Scientist: Two sequences to work from. The target is the VRR-NUC domain-containing protein, possibly just one domain of it: MQRENDIERYLVKQMKDLGALCLKWTSPGTRGVPDRIVIYANHVYFVELKAPGKKPRADQVLMIEKIKDRGGEVFVISTKEEVKRFVDNLEDDREEADREYYDWIDERDQDEWFADEED
The binder is a nanobody, the starting template: QVQLQESGGGLVQAGGSLRLSCTASGRPDDIEEIGWFRQAPGKEREFVATVEVEGDEPDYADSVKGRFTISRDNAKNTVYLQMNSLKPEDTAVYYCAAIFFVDGAYQFFTLYWGQGTQVTVSS

A model of the two together, with the target as the first chain:
């Protein structure tokens, strides 16, 4: 039986193994913020943790929507299996960012080559 | 596509009562929770009350507990907000919202909003 604290400890361990920051988020005077901020490979992720079978409260749902409306990535995680899928998502995002960077370098280098020749 | 139609807003004297209705259409069987939110001019939208479609325990913001009552009629896909002992600070646009929780890799939810109904409480 998985409890919210067990899931949070597993998340923190997995983020540490991945080399991601996984910091507890508190916001005095603001209700419903997600539990954790995760930073990895040029991405910022917000994580709300719940015990299995539990849903975010309505004030948390509103805050999550406000974050998403402003481009934030928010995940609600309630099982260790969902933590594993979150890790897969982070690794996919990192691999995609790496490919986009190298594609940009190739395009930049090709543009510089043409500009040098034609100027 | 979920559509939400609010009604019942209006002008009322402080201490008075008003009853809001929210009717869901499109795909109402997928809704897990319906609630009311409100937004006063110059303020952020805030939670008021919610009720699960399959449950009996409503939830309320502290500022309205004891004065507001949420109820539902599942046969009509309608949720009501009975507002008693109204105060000028209850003046706001009241929005109905439907919350869908999707079982999956990340337990996603989707929030759909109605168009809003104005409630004005005069002193």
């Amino acid at each position: 039986m998985q409890r919210e604290n067990d899931i949070e400890r597993y998340l923190v361990k997995q983020m540490k193994d991945l080399g991601a920051l996984c910091l507890k988020w508190t916001s005095p005077g603001t209700r419903g913020v997600p539990d954790r901020i995760v930073i990895y490979a040029n991405h910022v992720y917000f994580v709300e943790l719940k015990a299995p079978g539990k849903k975010p409260r309505a004030d948390q749902v509103l805050m999550i929507e406000k974050i998403k409306d402003r481009g934030g990535e928010v995940f609600v995680i309630s099982t260790k299996e969902e933590v594993k899928r979150f890790v897969d998502n982070l690794e996919d995002d990192r691999e995609e960012a790496d490919r986009e960077y190298y594609d940009w370098i190739d395009e930049r280098d090709q543009d510089e080559w043409f500009a040098d020749e034609e100027d | 596509q979920v559509q939400l139609q609010e009604s019942g807003g209006g002008l009322v004297q402080a201490g008075g009562s008003l009853r809001l209705s929210c009717t869901a259409s499109g795909r109402p069987d997928d809704i897990e929770e319906i609630g009311w939110f409100r937004q006063a001019p110059g303020k952020e939208r805030e939670f008021v009350a919610t009720v699960e479609v399959e449950g009996d325990e409503p939830d309320y913001a502290d500022s309205v507990k004891g004065r507001f009552t949420i109820s539902r009629d599942n046969a009509k896909n309608t949720v009501y907000l009975q507002m008693n002992s109204l105060k000028p600070e209850d003046t706001a646009v009241y929005y109905c919202a439907a919350i869908f929780f999707v079982d999956g890799a990340y337990q996603f939810f989707t929030l759909y909003w109605g168009q809003g109904t104005q409630v004005t409480v005069s002193s």
Where does it sit on the target?

Colleague: Mostly through CDR3, on a surface built from target helices (A58 to R70, E82 to N89), a strand (F75 to I77) and a lysine-bearing loop (R31, K54 to R57). At the start, the binder's F101, F109 and L111 pack around the target's V61, Y106 lies against F75, R85 and F86, and E32 pairs with K55. Numbering runs straight along each chain, not by an antibody scheme. Every structure and every binding effect we discuss is a model's prediction, not a laboratory result, and whether any of these designs really binds is unknown.

Scientist: First mutant: F101Y with Q107Y, both in CDR3. What is their effect on affinity?

Colleague: No discernible effect is predicted, so the template stays. F101 packs on the target's K55, P56 and V61; Y101 keeps K55 and adds a hydrogen bond to the backbone of P56. Q107 packs on V76 and hydrogen-bonds S78; Y107 packs on both without that bond. Gains and losses may roughly cancel.

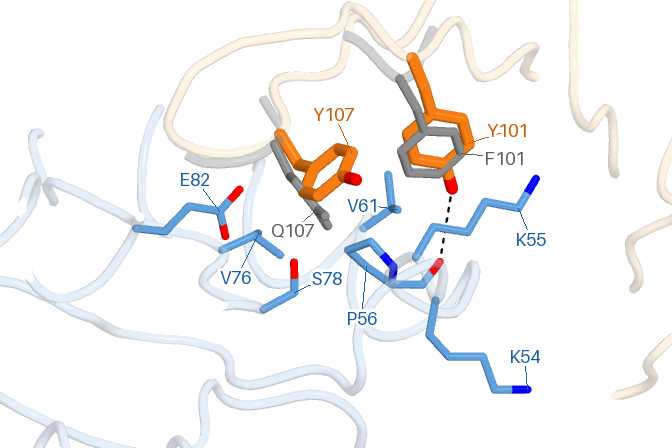
Close-up of F101Y and Q107Y, with the old side chains in gray, the new ones in orange and target residues including K55, P56, V76 and S78 in blue. In every panel, a dashed line is a polar contact in that particular model; some don't hold up in repeat predictions, and the text doesn't count them.

Scientist: Next, G104Y with L111H. What do they do to the strength of the complex?

Colleague: They are predicted to weaken it, so neither is kept. G104 only grazes the target's E82, while L111 packs on V61 and E65. The model settles on no clear placement for either new side chain. Histidine is more polar than leucine, which may suit the greasy patch at V61 less well, but the pair can't be separated.

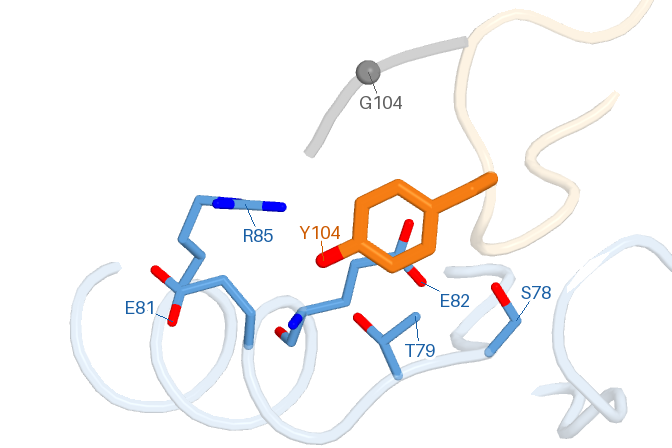
Close-up of G104Y, laid onto the earlier design's pose, near the target's E81, E82 and R85.

Scientist: D103R, alone. Tighter, looser or the same?

Colleague: Tighter, by prediction, and R103 joins the template. The contacts explain little: D103 has no lasting contact, and R103 only brushes the target's G53 and S78. Nearby, the binder's Y106 now also packs on E82. Swapping a negative charge for a positive one near that acid may help.

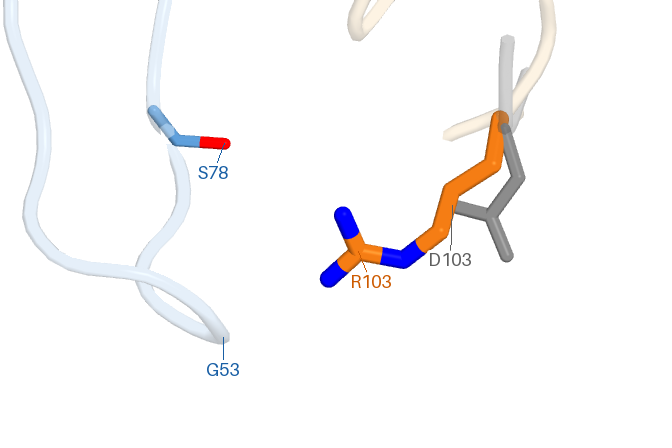
Close-up of D103R beside the target's G53 and S78.

Scientist: Now Y106M with Q107K. How does affinity change?

Colleague: It is predicted to fall sharply, and the template is unchanged. Y106 packs on the target's F75, I77, E82, R85 and F86, and its side chain hydrogen-bonds the backbone of R85 and F86. Q107 packs on V76 and bonds to the backbone of K54. Neither replacement finds a dependable position. Methionine lacks the aromatic ring, and K107 brings positive charge near the target's lysines; either could contribute.

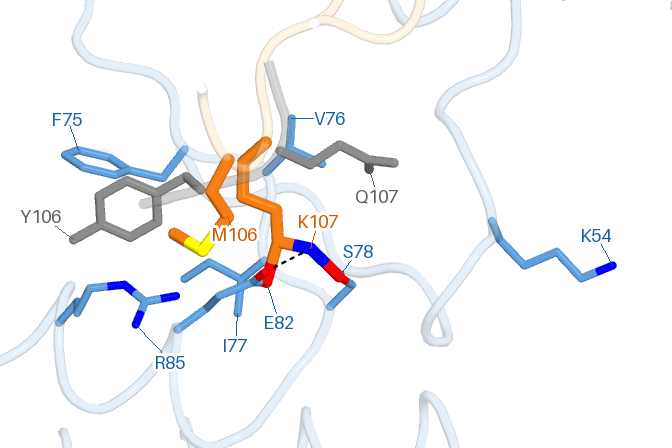
Close-up of Y106M and Q107K near the target's K54, F75, V76 and R85.

Scientist: F101D with R103Q: what happens to the strength of the complex?

Colleague: The prediction is a weaker complex, so both are dropped. F101 fills a spot against the target's K55, P56 and V61, whereas R103 makes only slight contact with G53 and S78. Neither D101 nor Q103 is placed with confidence. A charged aspartate is probably a poor substitute for a ring beside V61, though R103Q may share the blame.

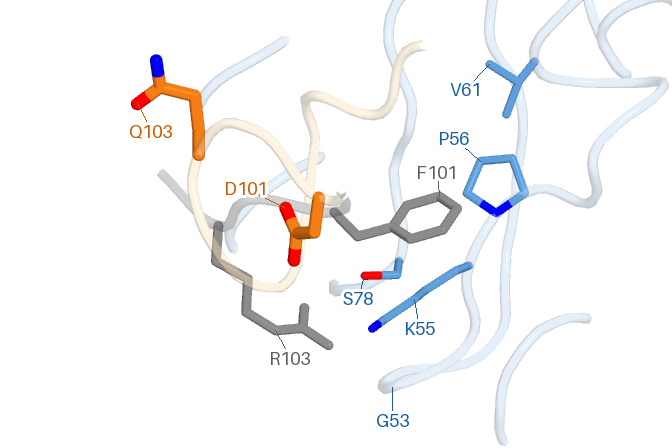
Close-up of F101D and R103Q near the target's G53, K55, P56 and V61.

Scientist: Y106P with F109Y. Your verdict?

Colleague: About the same, as modelled, and the template stands. That is surprising, because P106 gives up Y106's whole set of contacts and merely skims the target's K54 and P56. Y109 keeps V61 and E65, loses I64, and gains a hydrogen bond to E65. The binder's F37 still packs on A58, but Q107 loses its bond to K54. The new bond at E65 may offset some of the loss; the contacts don't fully account for the result.

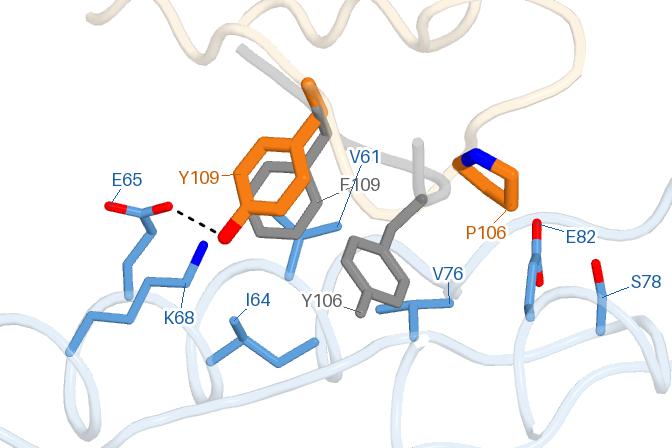
Close-up of Y106P and F109Y, with the old binder laid onto the new pose, near the target's V61, I64 and E65.

Scientist: And F101N with Y106K, for affinity?

Colleague: A large drop is predicted, and neither swap is kept. Two aromatic side chains go at once: F101 from the target's K55, P56 and V61, and Y106 from the F75, R85 and F86 region. The model can't place either replacement reliably. Both are polar and ringless, a likely mismatch, and K106 would also put a positive charge near R85.

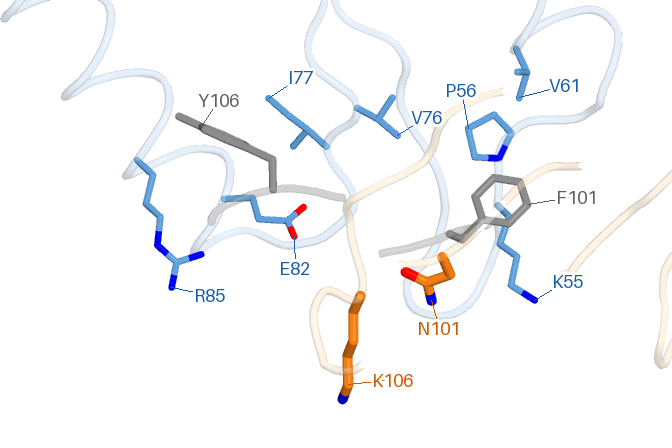
Close-up of F101N and Y106K, laid onto the earlier design's pose, near the target's K55, V61, I77 and R85.

Scientist: A105E with Q107L. Is the complex stronger or weaker?

Colleague: Stronger, in the predictions, so E105 and L107 enter the template. Residue 105 keeps its backbone hydrogen bond to the target's R85, and the glutamate side chain now packs there too. L107 trades Q107's bond to K54 for packing on K55 and V76. Elsewhere, the binder's R103 now reaches S78 and pairs with E82, and D62 pairs with R31. Opposite charges at R85 and a greasier side chain at V76 both look favorable, but the two swaps aren't separated.

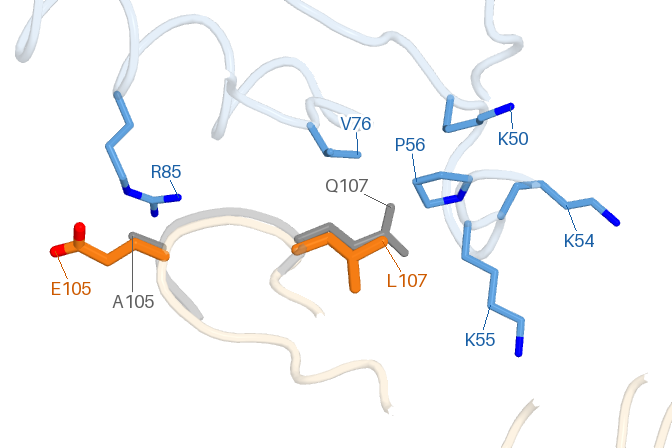
Close-up of A105E and Q107L near the target's K55, V76 and R85.

Scientist: D59S, in CDR2, with L111V. Tighter, looser or the same?

Colleague: The same, by prediction; the template stays put. D59 only touches the target's R57 lightly, and S59 has no lasting contact. V111 still packs on E65 but loses V61. The salt bridges from D62 and R103 disappear as well, with no predicted cost. Valine is smaller but still greasy, which may be enough here.

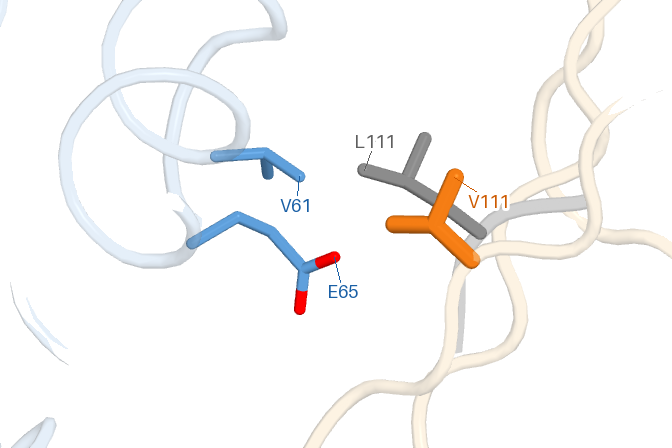
Close-up of L111V beside the target's V61 and E65.

Scientist: D59S again, this time with F101G. What about affinity?

Colleague: It is predicted to drop steeply, so the template keeps D59 and F101. Neither new residue gets a trustworthy placement. D59S did no visible harm alongside L111V, so suspicion falls on F101G: glycine has no side chain to cover the target's K55, P56 and V61. That remains an inference, as F101G isn't tested alone.

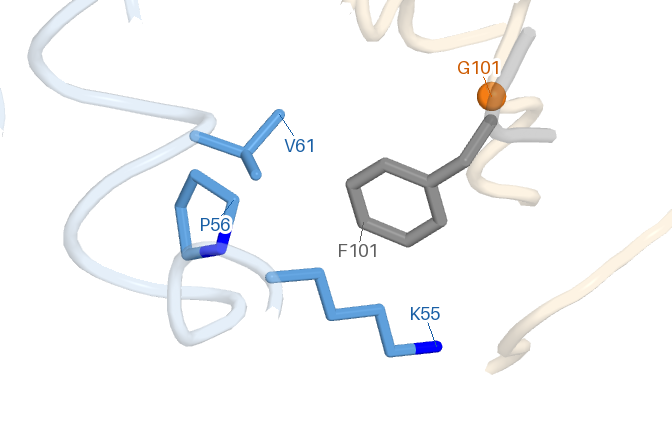
Close-up of F101G beside the target's K55, P56 and V61.

Scientist: R103S with Y106N. What do they do to the complex?

Colleague: They weaken it greatly, according to the model, and are not carried forward. In the template, R103 bonds to the target's S78 and pairs with E82, while Y106 packs from F75 to R85 and also hydrogen-bonds N89. Neither new side chain has a reliable pose. Lost charge at 103 and a lost ring at 106 are both plausible causes.

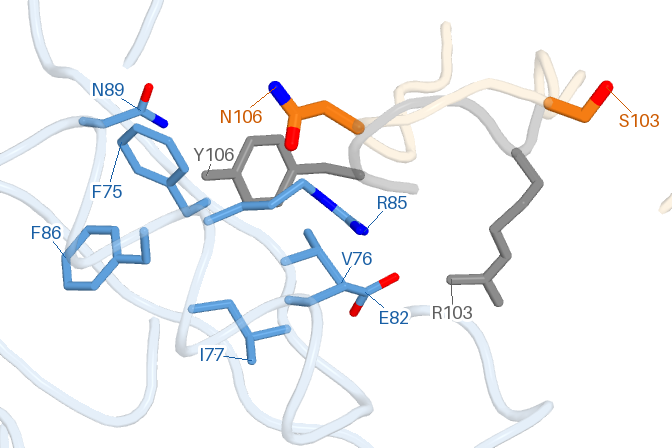
Close-up of R103S and Y106N near the target's F75, E82, R85 and N89.

Scientist: L107P with L111Y. Verdict?

Colleague: Much looser, as predicted, so both leucines stay. L107 packs on the target's K55 and V76, L111 on V61 and E65, and neither replacement is confidently positioned. Tyrosine is bulkier than leucine and may not fit at 111, while proline may disturb the loop. The pair doesn't say which matters more.

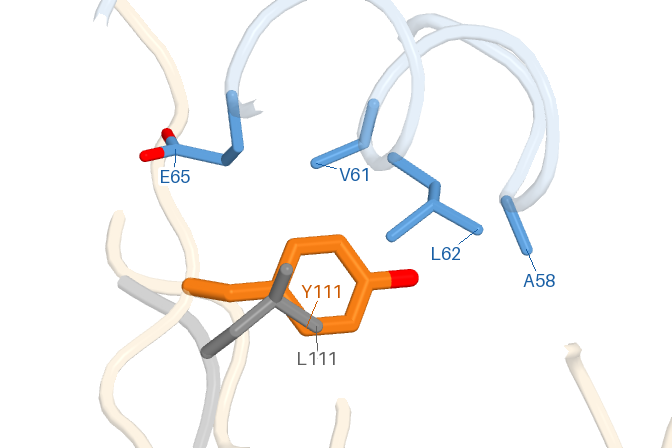
Close-up of L111Y near the target's A58, V61, L62 and E65.

Scientist: F101V with E105D. How does affinity respond?

Colleague: It is predicted to decrease, and the template is unchanged. D105 keeps both its backbone bond to the target's R85 and its packing there. V101 loses F101's contacts altogether, perhaps because it is smaller and has no ring. The binder's E52 and F109 pick up packing on K55 and P56, while the R103 and D62 salt bridges vanish. The contacts point to 101, but don't prove it.

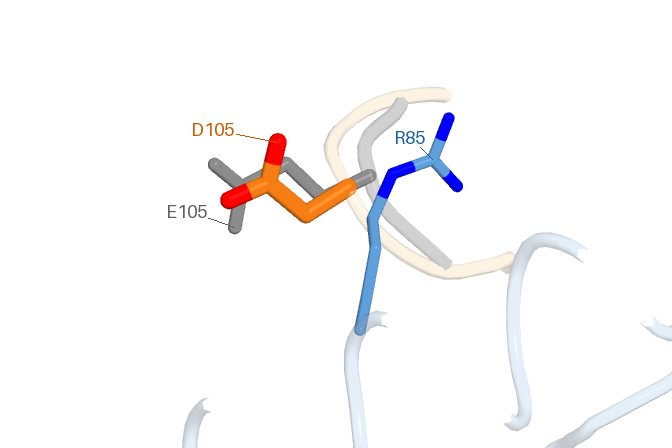
Close-up of E105D beside the target's R85.

Scientist: L107R, alone. Does it strengthen the complex?

Colleague: No, it is predicted to weaken it severely, and L107 stays. Leucine's packing on the target's K55 and V76 gives way to faint touches from P52 to S78. R103's contacts with S78 and E82 go too, as does E105's backbone bond to R85. A positive charge beside K54 and K55 is a likely problem.

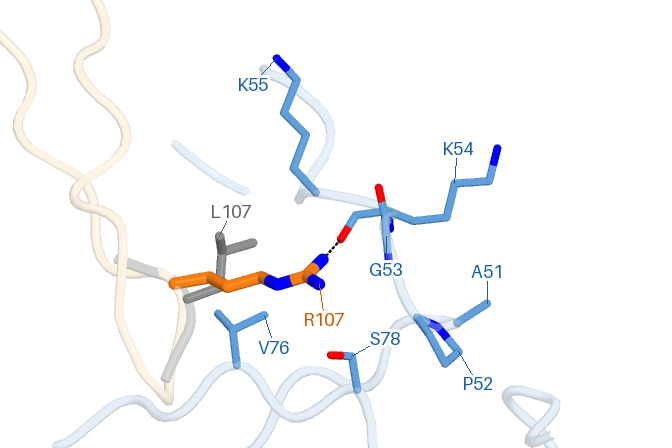
Close-up of L107R near the target's K54, K55, V76 and S78.

Scientist: Y106L, also alone. Tighter, looser or the same?

Colleague: Looser, the model says, so Y106 remains. L106 still packs on the target's F75, E82 and R85, but I77 and all of the tyrosine's hydrogen bonds are lost, along with E105's backbone bond to R85. Leucine is greasy but has no aromatic ring, which may be what this spot misses.

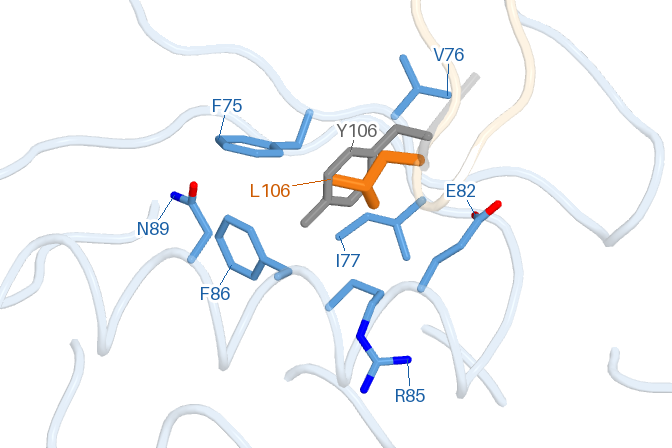
Close-up of Y106L near the target's F75, I77, E82, R85 and N89.

Scientist: E33D, in CDR1, with F108T, in CDR3. Effect on affinity?

Colleague: An increase is predicted, and both swaps join the template. E33 just grazes the target's A58, while D33 forms a salt bridge with K55. Residue 108 has no lasting contact before or after. E52 now packs on K55 too, though the R103 and D62 salt bridges are lost again. The new charge pairing is the likeliest reason, but F108T could contribute in a way the contacts don't show.

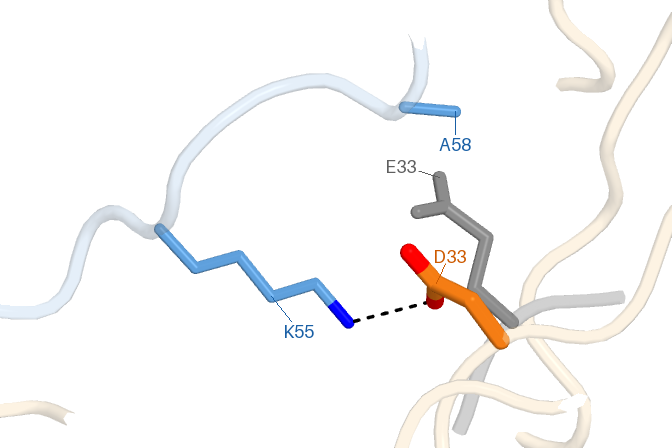
Close-up of E33D beside the target's K55 and A58.

Scientist: P28T, alone in CDR1. What does it do to the strength of the complex?

Colleague: Nothing notable, by prediction, so P28 stays. Neither side chain has a steady contact with the target, which fits the flat result.

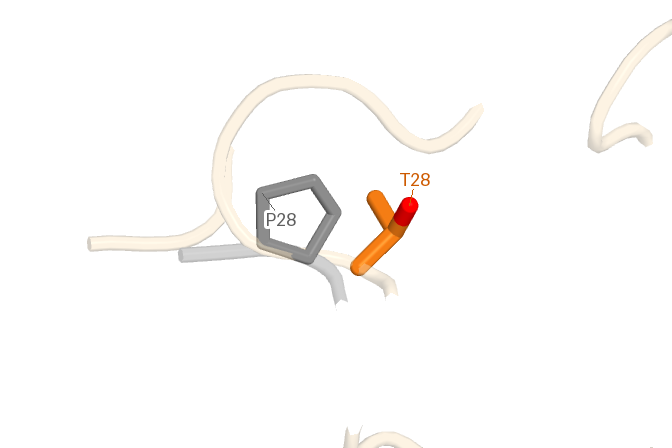
Close-up of P28T, with no target residue near enough to be drawn.

Scientist: G55S, in CDR2, with Y106F. Verdict?

Colleague: Tighter, as modelled, and both are kept. F106 gives up the tyrosine's hydrogen bonds to the target's R85, F86 and N89, yet still packs on F75, I77, E82 and R85, and now on F86. The ring may matter more here than the hydroxyl. Residue 55 has no steady contact either way, so any part it plays is unexplained.

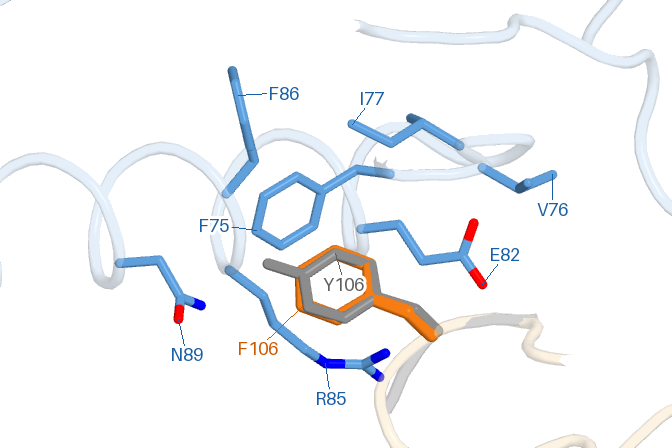
Close-up of Y106F near the target's F75, I77, E82, R85, F86 and N89.

Scientist: So which design finishes best?

Colleague: This last template, predicted to bind far better than the start. It carries E33D, G55S, D103R, A105E, Y106F, Q107L and F108T: QVQLQESGGGLVQAGGSLRLSCTASGRPDDIEDIGWFRQAPGKEREFVATVEVESDEPDYADSVKGRFTISRDNAKNTVYLQMNSLKPEDTAVYYCAAIFFVRGEFLTFTLYWGQGTQVTVSS

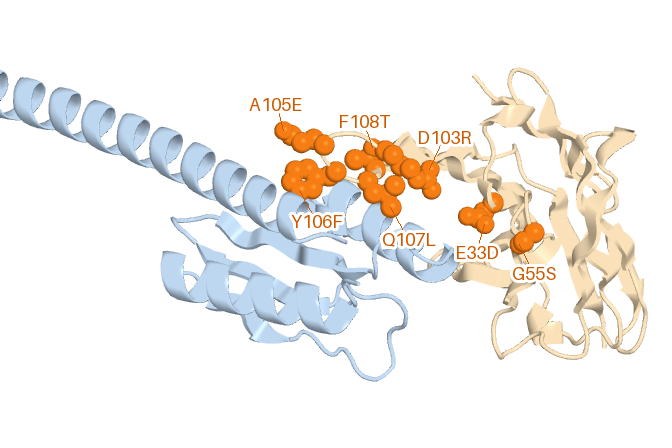
The whole final complex, with the target in pale blue, the binder in pale orange and the side chains that differ from the start as orange spheres.

Scientist: What does this target want from a binder?

Colleague: The predictions favor an aromatic residue at 101, against K55, P56 and V61. Tyrosine is tolerated there in a pair, while every mutant with D, N, G or V does worse. They also favor a ring at 106, over F75, I77, R85 and F86: leucine alone is worse, though proline paired with F109Y breaks even. At 107, a greasy leucine suits K55 and V76, and positive charge is best avoided: arginine alone is very costly. At 111, leucine or valine seems acceptable, while histidine and tyrosine appear only in weaker pairs. F109 packs beside them, and tyrosine is tolerated there in its one pair.

Scientist: And charge?

Colleague: Acids suit the target's basic spots: E32 and D33 at K55, E44 at K66 and R70, E105 at R85. Arginine at 103 is favored over the original aspartate, though its contacts come and go. The support for D33 and E105 comes from paired swaps, so hold those two more loosely.